# Nanobody design against a Fusobacterium PRD domain-containing protein

Target, the PRD domain-containing protein: MKELLKDVQTRLKMSDEEFDMYLPDAEHTTKILKEEKIEFLPDFKLVFYAHMISLAKRLKEDIALDCGDDCPEDEVEREAIEVSEKIIIPLAEKYKRDLNRMEIVLAAIQLQLAMEMQKEN

Starting nanobody, numbered sequentially along its chain: QVQLQESGGGLVQAGGSLRLSCAASGNLFLLISTGWYRQAPGKEREFVASIFFRGRTNYADSVKGRFTISRDNAKNTVYLQMNSLKPEDTAVYYCAVRQLGFDPRHFLKRYWGQGTQVTVSS

Here is the predicted structure of the unmutated complex.
Amino acid sequence: MKELLKDVQTRLKMSDEEFDMYLPDAEHTTKILKEEKIEFLPDFKLVFYAHMISLAKRLKEDIALDCGDDCPEDEVEREAIEVSEKIIIPLAEKYKRDLNRMEIVLAAIQLQLAMEMQKEN
Amino acid sequence: QVQLQESGGGLVQAGGSLRLSCAASGNLFLLISTGWYRQAPGKEREFVASIFFRGRTNYADSVKGRFTISRDNAKNTVYLQMNSLKPEDTAVYYCAVRQLGFDPRHFLKRYWGQGTQVTVSS
């Protein structure tokens, strides 16, 4: 985990001071993943934590995420949405922001990928 | 970048079948899903079917039981088998993929094919 978070910090181009502000949000994310028994493969784990720390920064700065061409709502199952809500709702409350549906869906598609990879056994 | 090549469209009588193909090439690392969408004249583009990373499929209600999405990993190709076609299925069919990346501003990218026309006559 420590080496993964170092890679995340490097890819996000964050100073030590800025990254340290979001470490509690990474811990919160890890707690929920553990409770939901969700594991990511290494490449997907790095992307997910980079996304979640970027999400925390967007919440702090009150910035909306750009979905690009469209949001992947039609590809995401309710189960993955529920896990995403468990992670993101507390973060939105912490930073005193309204819940953003796009953030829920964009995290959910990555969670769904992890859940599907675990089912093959 | 990902390039998508669609094929298999055409004219068919109601009740007939067509098989669409979407061949992917280029940088396929972290490509997590492939889907089919369609747009009829004067209507918005709508979801038809998708196949996720490990093979889970989703279908629009209007095509369930008639259309089947499948994947051939050796050819990097996704298929849409369309059976029991109806005039209402007439549309341009688009293949699209989603790819994860490490750029936090563009971590989920979408690539579209050019589209292939499907026309179902009565």

Every structure and outcome here was predicted, with no measured affinities behind them.

## Trial 1

The predicted outcome of S50A, L100Q, F102S and R110Y was a loss against the starting design, the first reference. In CDR3, Ser102 gave up phenylalanine's packing against target Arg11, Leu46 and Val47, while Gln100 left target Phe44. New hydrogen bonds apparently could not repay that hydrophobic burial. Binder positions 50 and 110 also lost target Glu75.

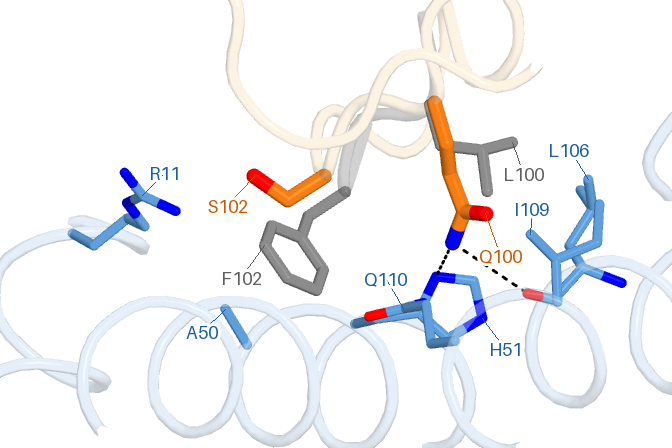
F102S and L100Q (old side chains gray, new orange) near target Arg11, His51 and Gln110 (blue), with the old binder laid onto the new pose. Here and below, any dashes link polar atoms that lie close in one sampled model; the discussion ignores those that don't recur across predictions.

## Trial 2

For S33V, S50T, R56Q and R105I, predicted binding deteriorated. No reliable pose emerged to explain why. In the reference, CDR1 Ser33 hydrogen-bonded to target Glu75 and CDR2 Arg56 formed salt bridges with target Glu77 and Glu116, bonds their replacements could not reproduce.

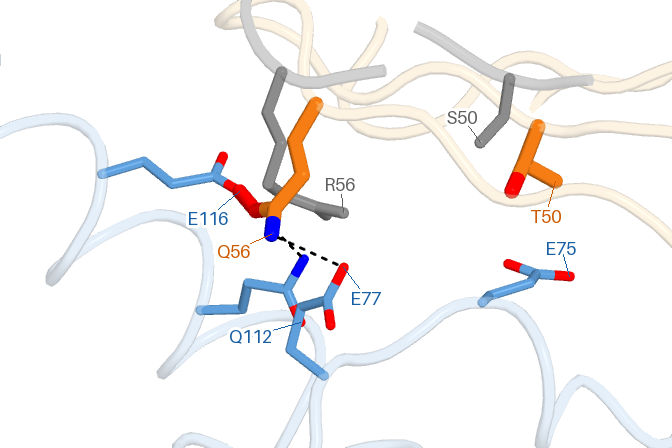
R56Q and S50T near target Glu75, Glu77 and Glu116.

## Trial 3

With F52R, R54Q, P104Y and R110Y in place, the binder was expected to bind worse. In CDR2, Arg52 traded aromatic packing on target Ile109, Gln112 and Glu116 for polar bonds, and neighbouring Phe53 lost target Leu113. Charge may have suited this partly hydrophobic patch poorly, though Tyr110 also gave up a salt bridge to target Glu75.

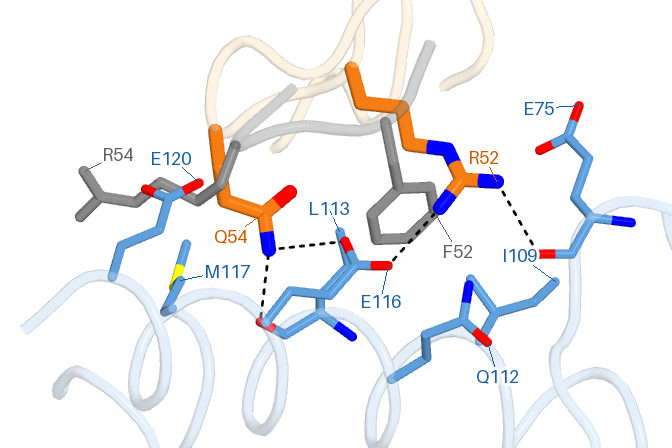
F52R and R54Q near target Ile109, Glu116 and Met117.

## Trial 4

The computed result of F53L, R56Q and R98K was weaker engagement, with the pose uncertain. The replaced arginines had paired with target Asp70, Glu75, Glu77 and Glu116, so disturbed charge pairing was a plausible cause.

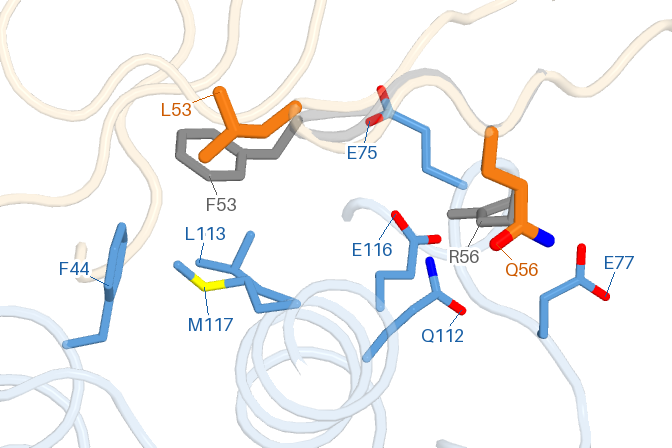
R56Q and F53L, laid onto the earlier pose, near target Glu77, Glu116 and Met117.

## Trial 5

For R54P, G101T, F107P and K109Y, predicted binding improved greatly, and all four changes entered the reference. CDR2 Pro54 kept arginine's contact with target Met117 and added Glu116 and Glu120. CDR3 Pro107 kept target His51 and added Leu65. Thr101 only grazed the target and Tyr109 made no lasting contact. The prolines may have improved packing and stiffened the loops, but neither was tested alone.

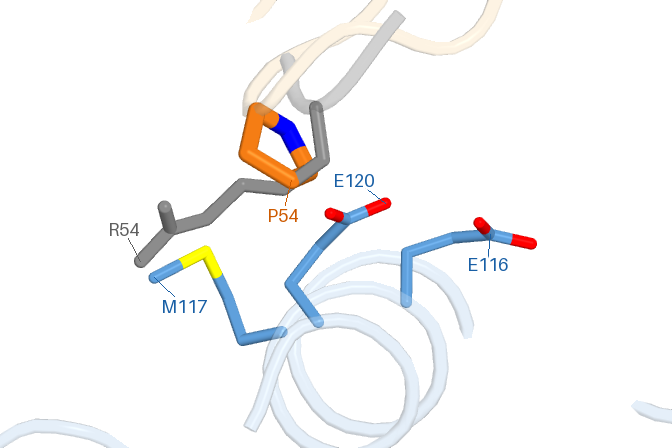
R54P near target Glu116, Met117 and Glu120.

## Trial 6

With L30F, P104I and L108S, the modelled binder bound less well. CDR3 Leu108 had rested against target Pro72, Leu106 and Ile109, whereas small, polar serine merely brushed Leu106. Phe30 lost target Phe44, and Arg98 lost its salt bridge to target Glu75. These losses probably outweighed Ile104's added packing.

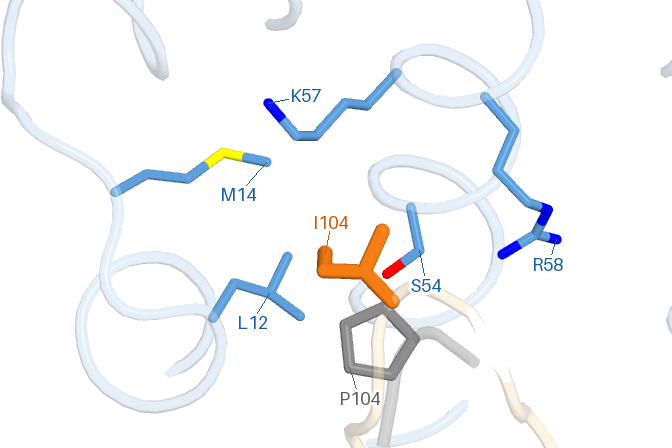
P104I near target Ser54, Lys57 and Arg58.

## Trial 7

The predicted outcome of F29N, F53V, L100H and F102W was a large loss. Asn29 left target Asp43, the shorter Val53 lost target Leu113 and scarcely reached Met117, and His100 lost target Phe44. Trp102 retained phenylalanine's partners, which suggested that the cost lay in thinner packing at the other positions.

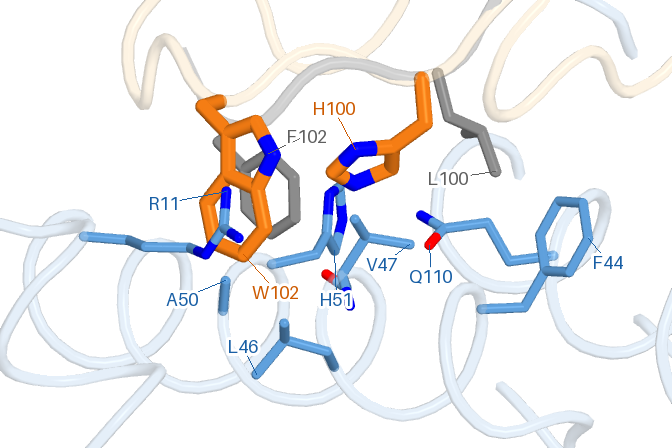
F102W and L100H near target Arg11, Phe44 and Val47.

## Trial 8

For R56K, T101G and R110Q, computed binding fell sharply. Lys56 kept the salt bridge to target Glu77 but lost the one to Glu116, perhaps because lysine spans two acids less readily than arginine. In CDR3, Gly101 still grazed target Val47 and Gln110 settled against target Asp70. The contacts did not fully explain so large a drop.

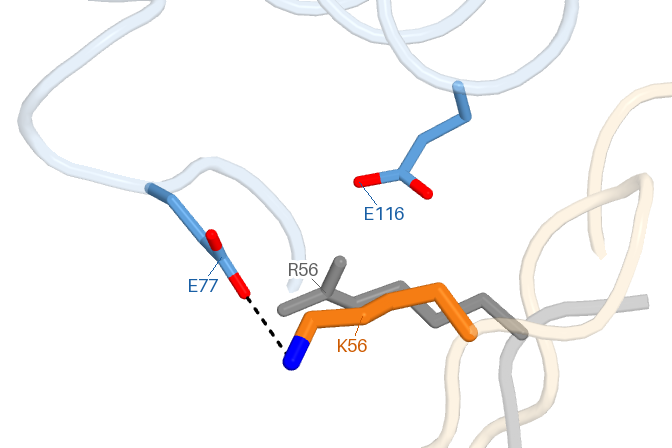
R56K near target Glu77 and Glu116.

## Trial 9

With R98S, T101Q, P104K and L108W in CDR3, the binder was predicted to bind far worse and could not be placed reliably. Serine could not replace Arg98's salt bridge to target Glu75, and tryptophan may have crowded Leu108's site beside target Pro72.

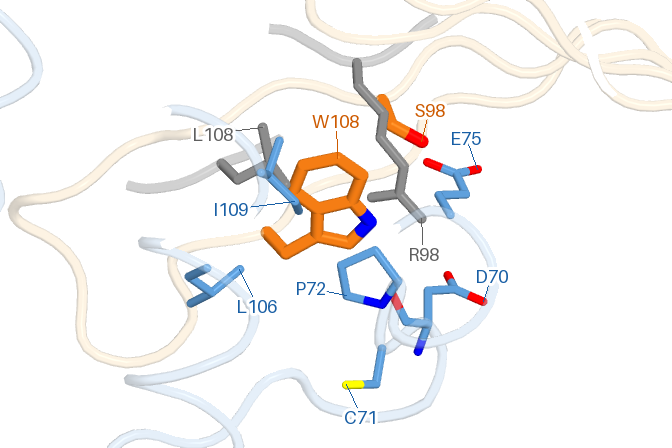
L108W and R98S near target Pro72, Glu75 and Leu106.

## Trial 10

The modelled effect of F53Y, R98F and L100E was a large loss, without a dependable pose. Phe98 removed a positive charge that had faced target Glu75, and Glu100 put an acid where leucine had met target Phe44 and Val47. Either mismatch could have contributed.

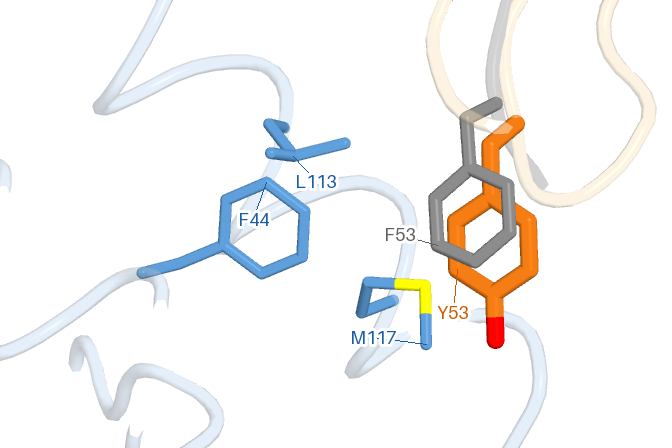
F53Y, laid onto the earlier pose, near target Phe44, Leu113 and Met117.

## Trial 11

For F53E, L100Y, F102M and R110K, predicted binding deteriorated severely. Glu53 brought charge against target Leu113 and lost Met117. In CDR3, Tyr100 gained a hydrogen bond to the backbone of target Leu106 but left Phe44 and Val47, while Met102 lost target Leu46. Reduced hydrophobic coverage seemed the common thread.

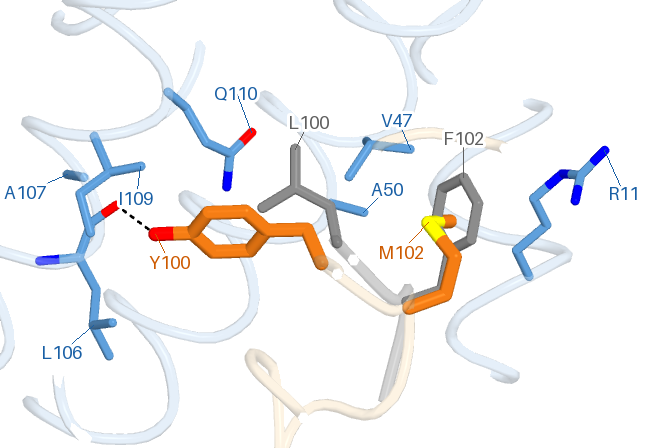
F102M and L100Y near target Val47, Leu106 and Gln110.

## Trial 12

With F53L, N58Y and R110I in place, the binder was expected to bind better and became the reference. In CDR2, Asn58 had made no stable contact; the longer tyrosine lay against target Glu75 and hydrogen-bonded to its backbone, Glu77 and Gln112. Leu53 exchanged target Leu113 for Phe44, and Ile110 met target Asp70. Tyrosine's network was the likeliest contributor, though it was not isolated.

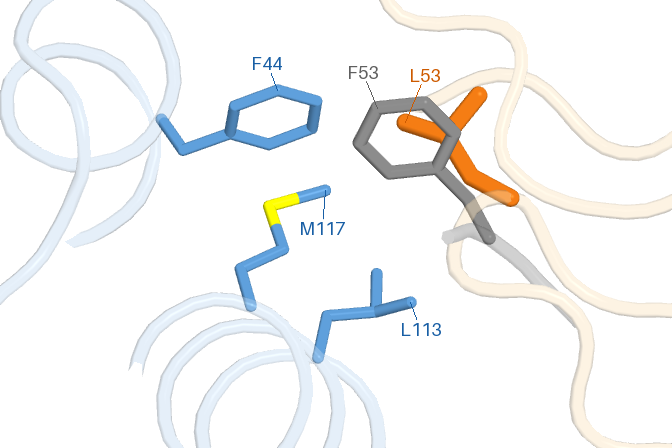
F53L near target Phe44, Leu113 and Met117.

## Trial 13

The computed outcome of S50T, R56K, Y58H and P107K was a large loss. Thr50 and His58 both lost hydrogen bonds to target Glu75, although Lys56 kept both salt bridges. In CDR3, Lys107 left target Leu65 and approached Arg58, where like charges probably repelled.

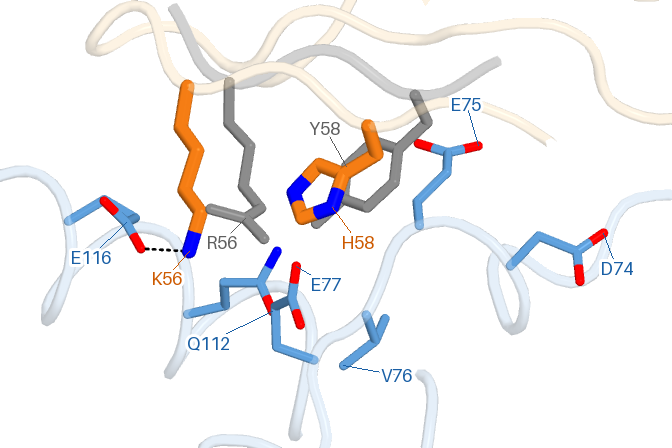
Y58H and R56K near target Glu75, Glu77, Gln112 and Glu116.

## Trial 14

For Y58E, P104Q and L108F, predicted binding dropped steeply. Glu58 lost tyrosine's whole network, plausibly repelled by target Glu75 and Glu77, and binder Ser50 lost its hydrogen bond. New CDR3 contacts, from Gln104 to target Leu12 and Ser54 and from Phe108 to target Ile109, did not compensate.

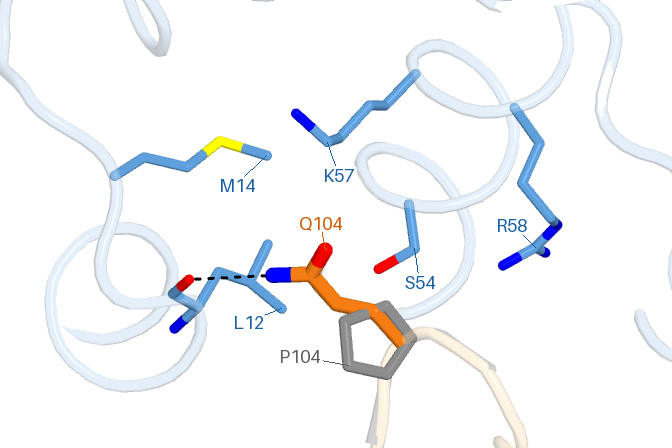
P104Q near target Leu12, Ser54 and Arg58.

## Trial 15

With Y58V, F102L and I110H, the modelled binder bound more weakly. Val58, short and lacking a hydroxyl, lost tyrosine's hydrogen bonds and only skimmed target Asp74. Leu102 lost target Leu46 and Ala50, while His110 stayed on target Asp70. The two smaller side chains were the likelier causes.

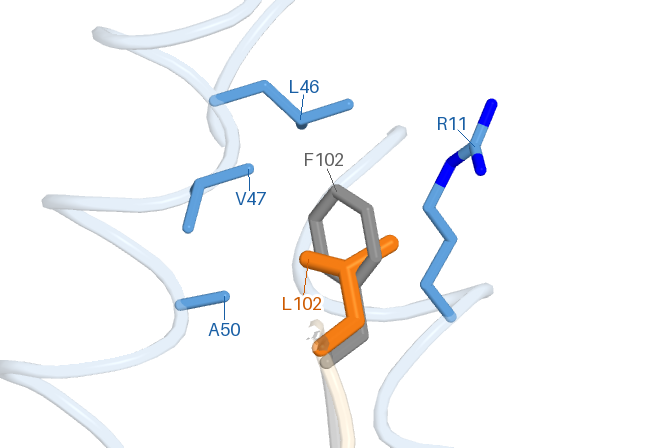
F102L near target Arg11, Leu46, Val47 and Ala50.

## Trial 16

The predicted result of F29L, F52I, F102L and L108F was a loss. Leu29 left target Asp43, Ile52 left target Ile109 and Leu113, Leu102 again missed target Leu46 and Ala50, and Phe108 lost target Pro72. Every replacement was hydrophobic, which suggested that shape mattered too.

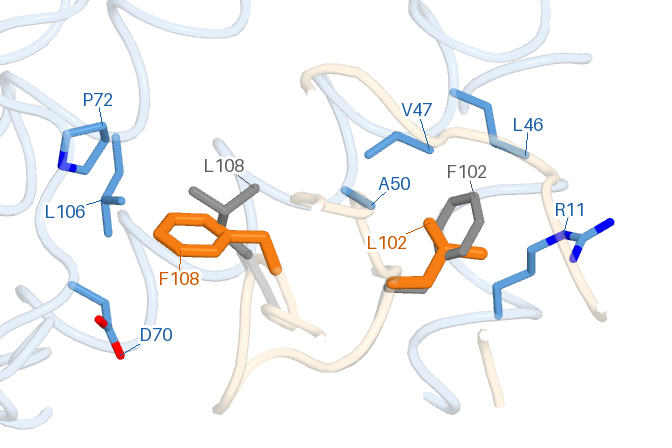
F102L and L108F near target Leu46, Ala50, Pro72 and Leu106.

## Trial 17

For I32V, F52L and R105E, computed binding improved, and the changes were carried forward. CDR1 Val32 reached target Ile109 as well as Leu113, and Ser33 regained its hydrogen bond to target Glu75. Yet Leu52 made only glancing contacts, Glu105 stayed peripheral, and Arg56 lost its salt bridge to target Glu116. Smaller side chains may have let CDR1 settle, but the contacts gave no clear explanation.

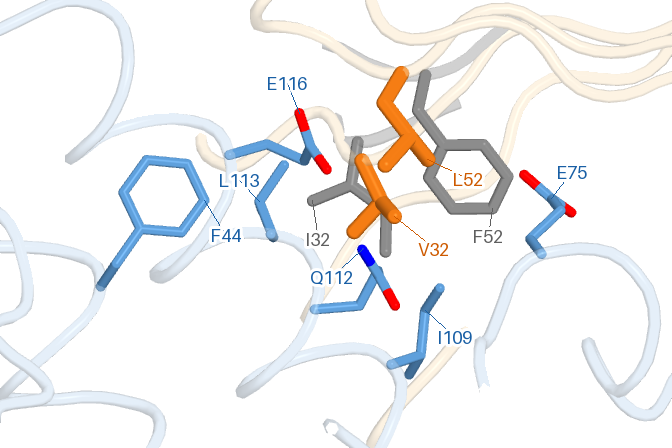
F52L and I32V near target Glu75, Ile109 and Leu113.

## Trial 18

With R56K, R98H and L108M in place, the binder was predicted to bind worse. Lys56 and Met108 kept their predecessors' contacts. His98 still met target Asp70 and Pro72 but, being shorter and largely neutral, formed no salt bridge with Glu75, the most likely source of the loss.

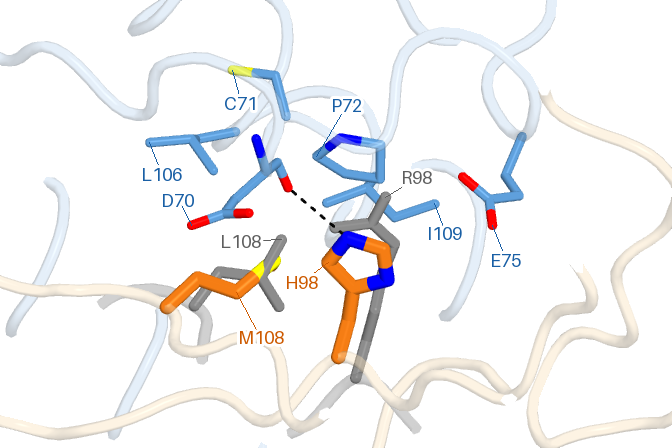
R98H and L108M near target Asp70, Pro72 and Glu75.

## The final design

The design from trial 17 was the best, predicted to bind far better than the start. It carried I32V, F52L, F53L, R54P, N58Y, G101T, R105E, F107P, K109Y and R110I.

Final sequence: QVQLQESGGGLVQAGGSLRLSCAASGNLFLLVSTGWYRQAPGKEREFVASILLPGRTYYADSVKGRFTISRDNAKNTVYLQMNSLKPEDTAVYYCAVRQLTFDPEHPLYIYWGQGTQVTVSS

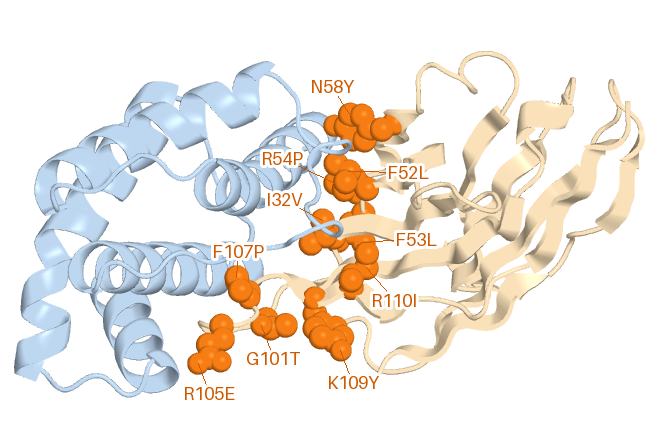
The final complex, with the target pale blue, the binder pale orange and changed side chains as orange spheres.

## What this target wants

The predictions favored positive charge and hydrogen-bond donors against the target's acidic loop. Binder Arg98 paired with target Glu75 and Arg56 with target Glu77, supported by the hydroxyls of binder Ser33, Ser50 and Tyr58. Every trial that replaced either arginine or Tyr58 fared worse, even with lysine standing in for arginine.

Against the target's helices, they favored well-fitted hydrophobic side chains: Leu30 and Leu100 on target Phe44 and Val47, Phe102 across target Leu46 and Ala50, Val32 on target Ile109 and Leu113, and Leu108 between target Pro72 and Leu106. Phe29 covered target Asp43, Leu53 and Pro54 met target Met117, and Pro107 met target His51 and Leu65.

They disfavored acids at binder positions 53, 58 and 100, lysine at 107 near target Arg58, polar replacements for Leu100 and smaller side chains at 102. Extra hydrogen bonds often failed to offset lost packing. Because the changes always came in groups, each preference remained an inference.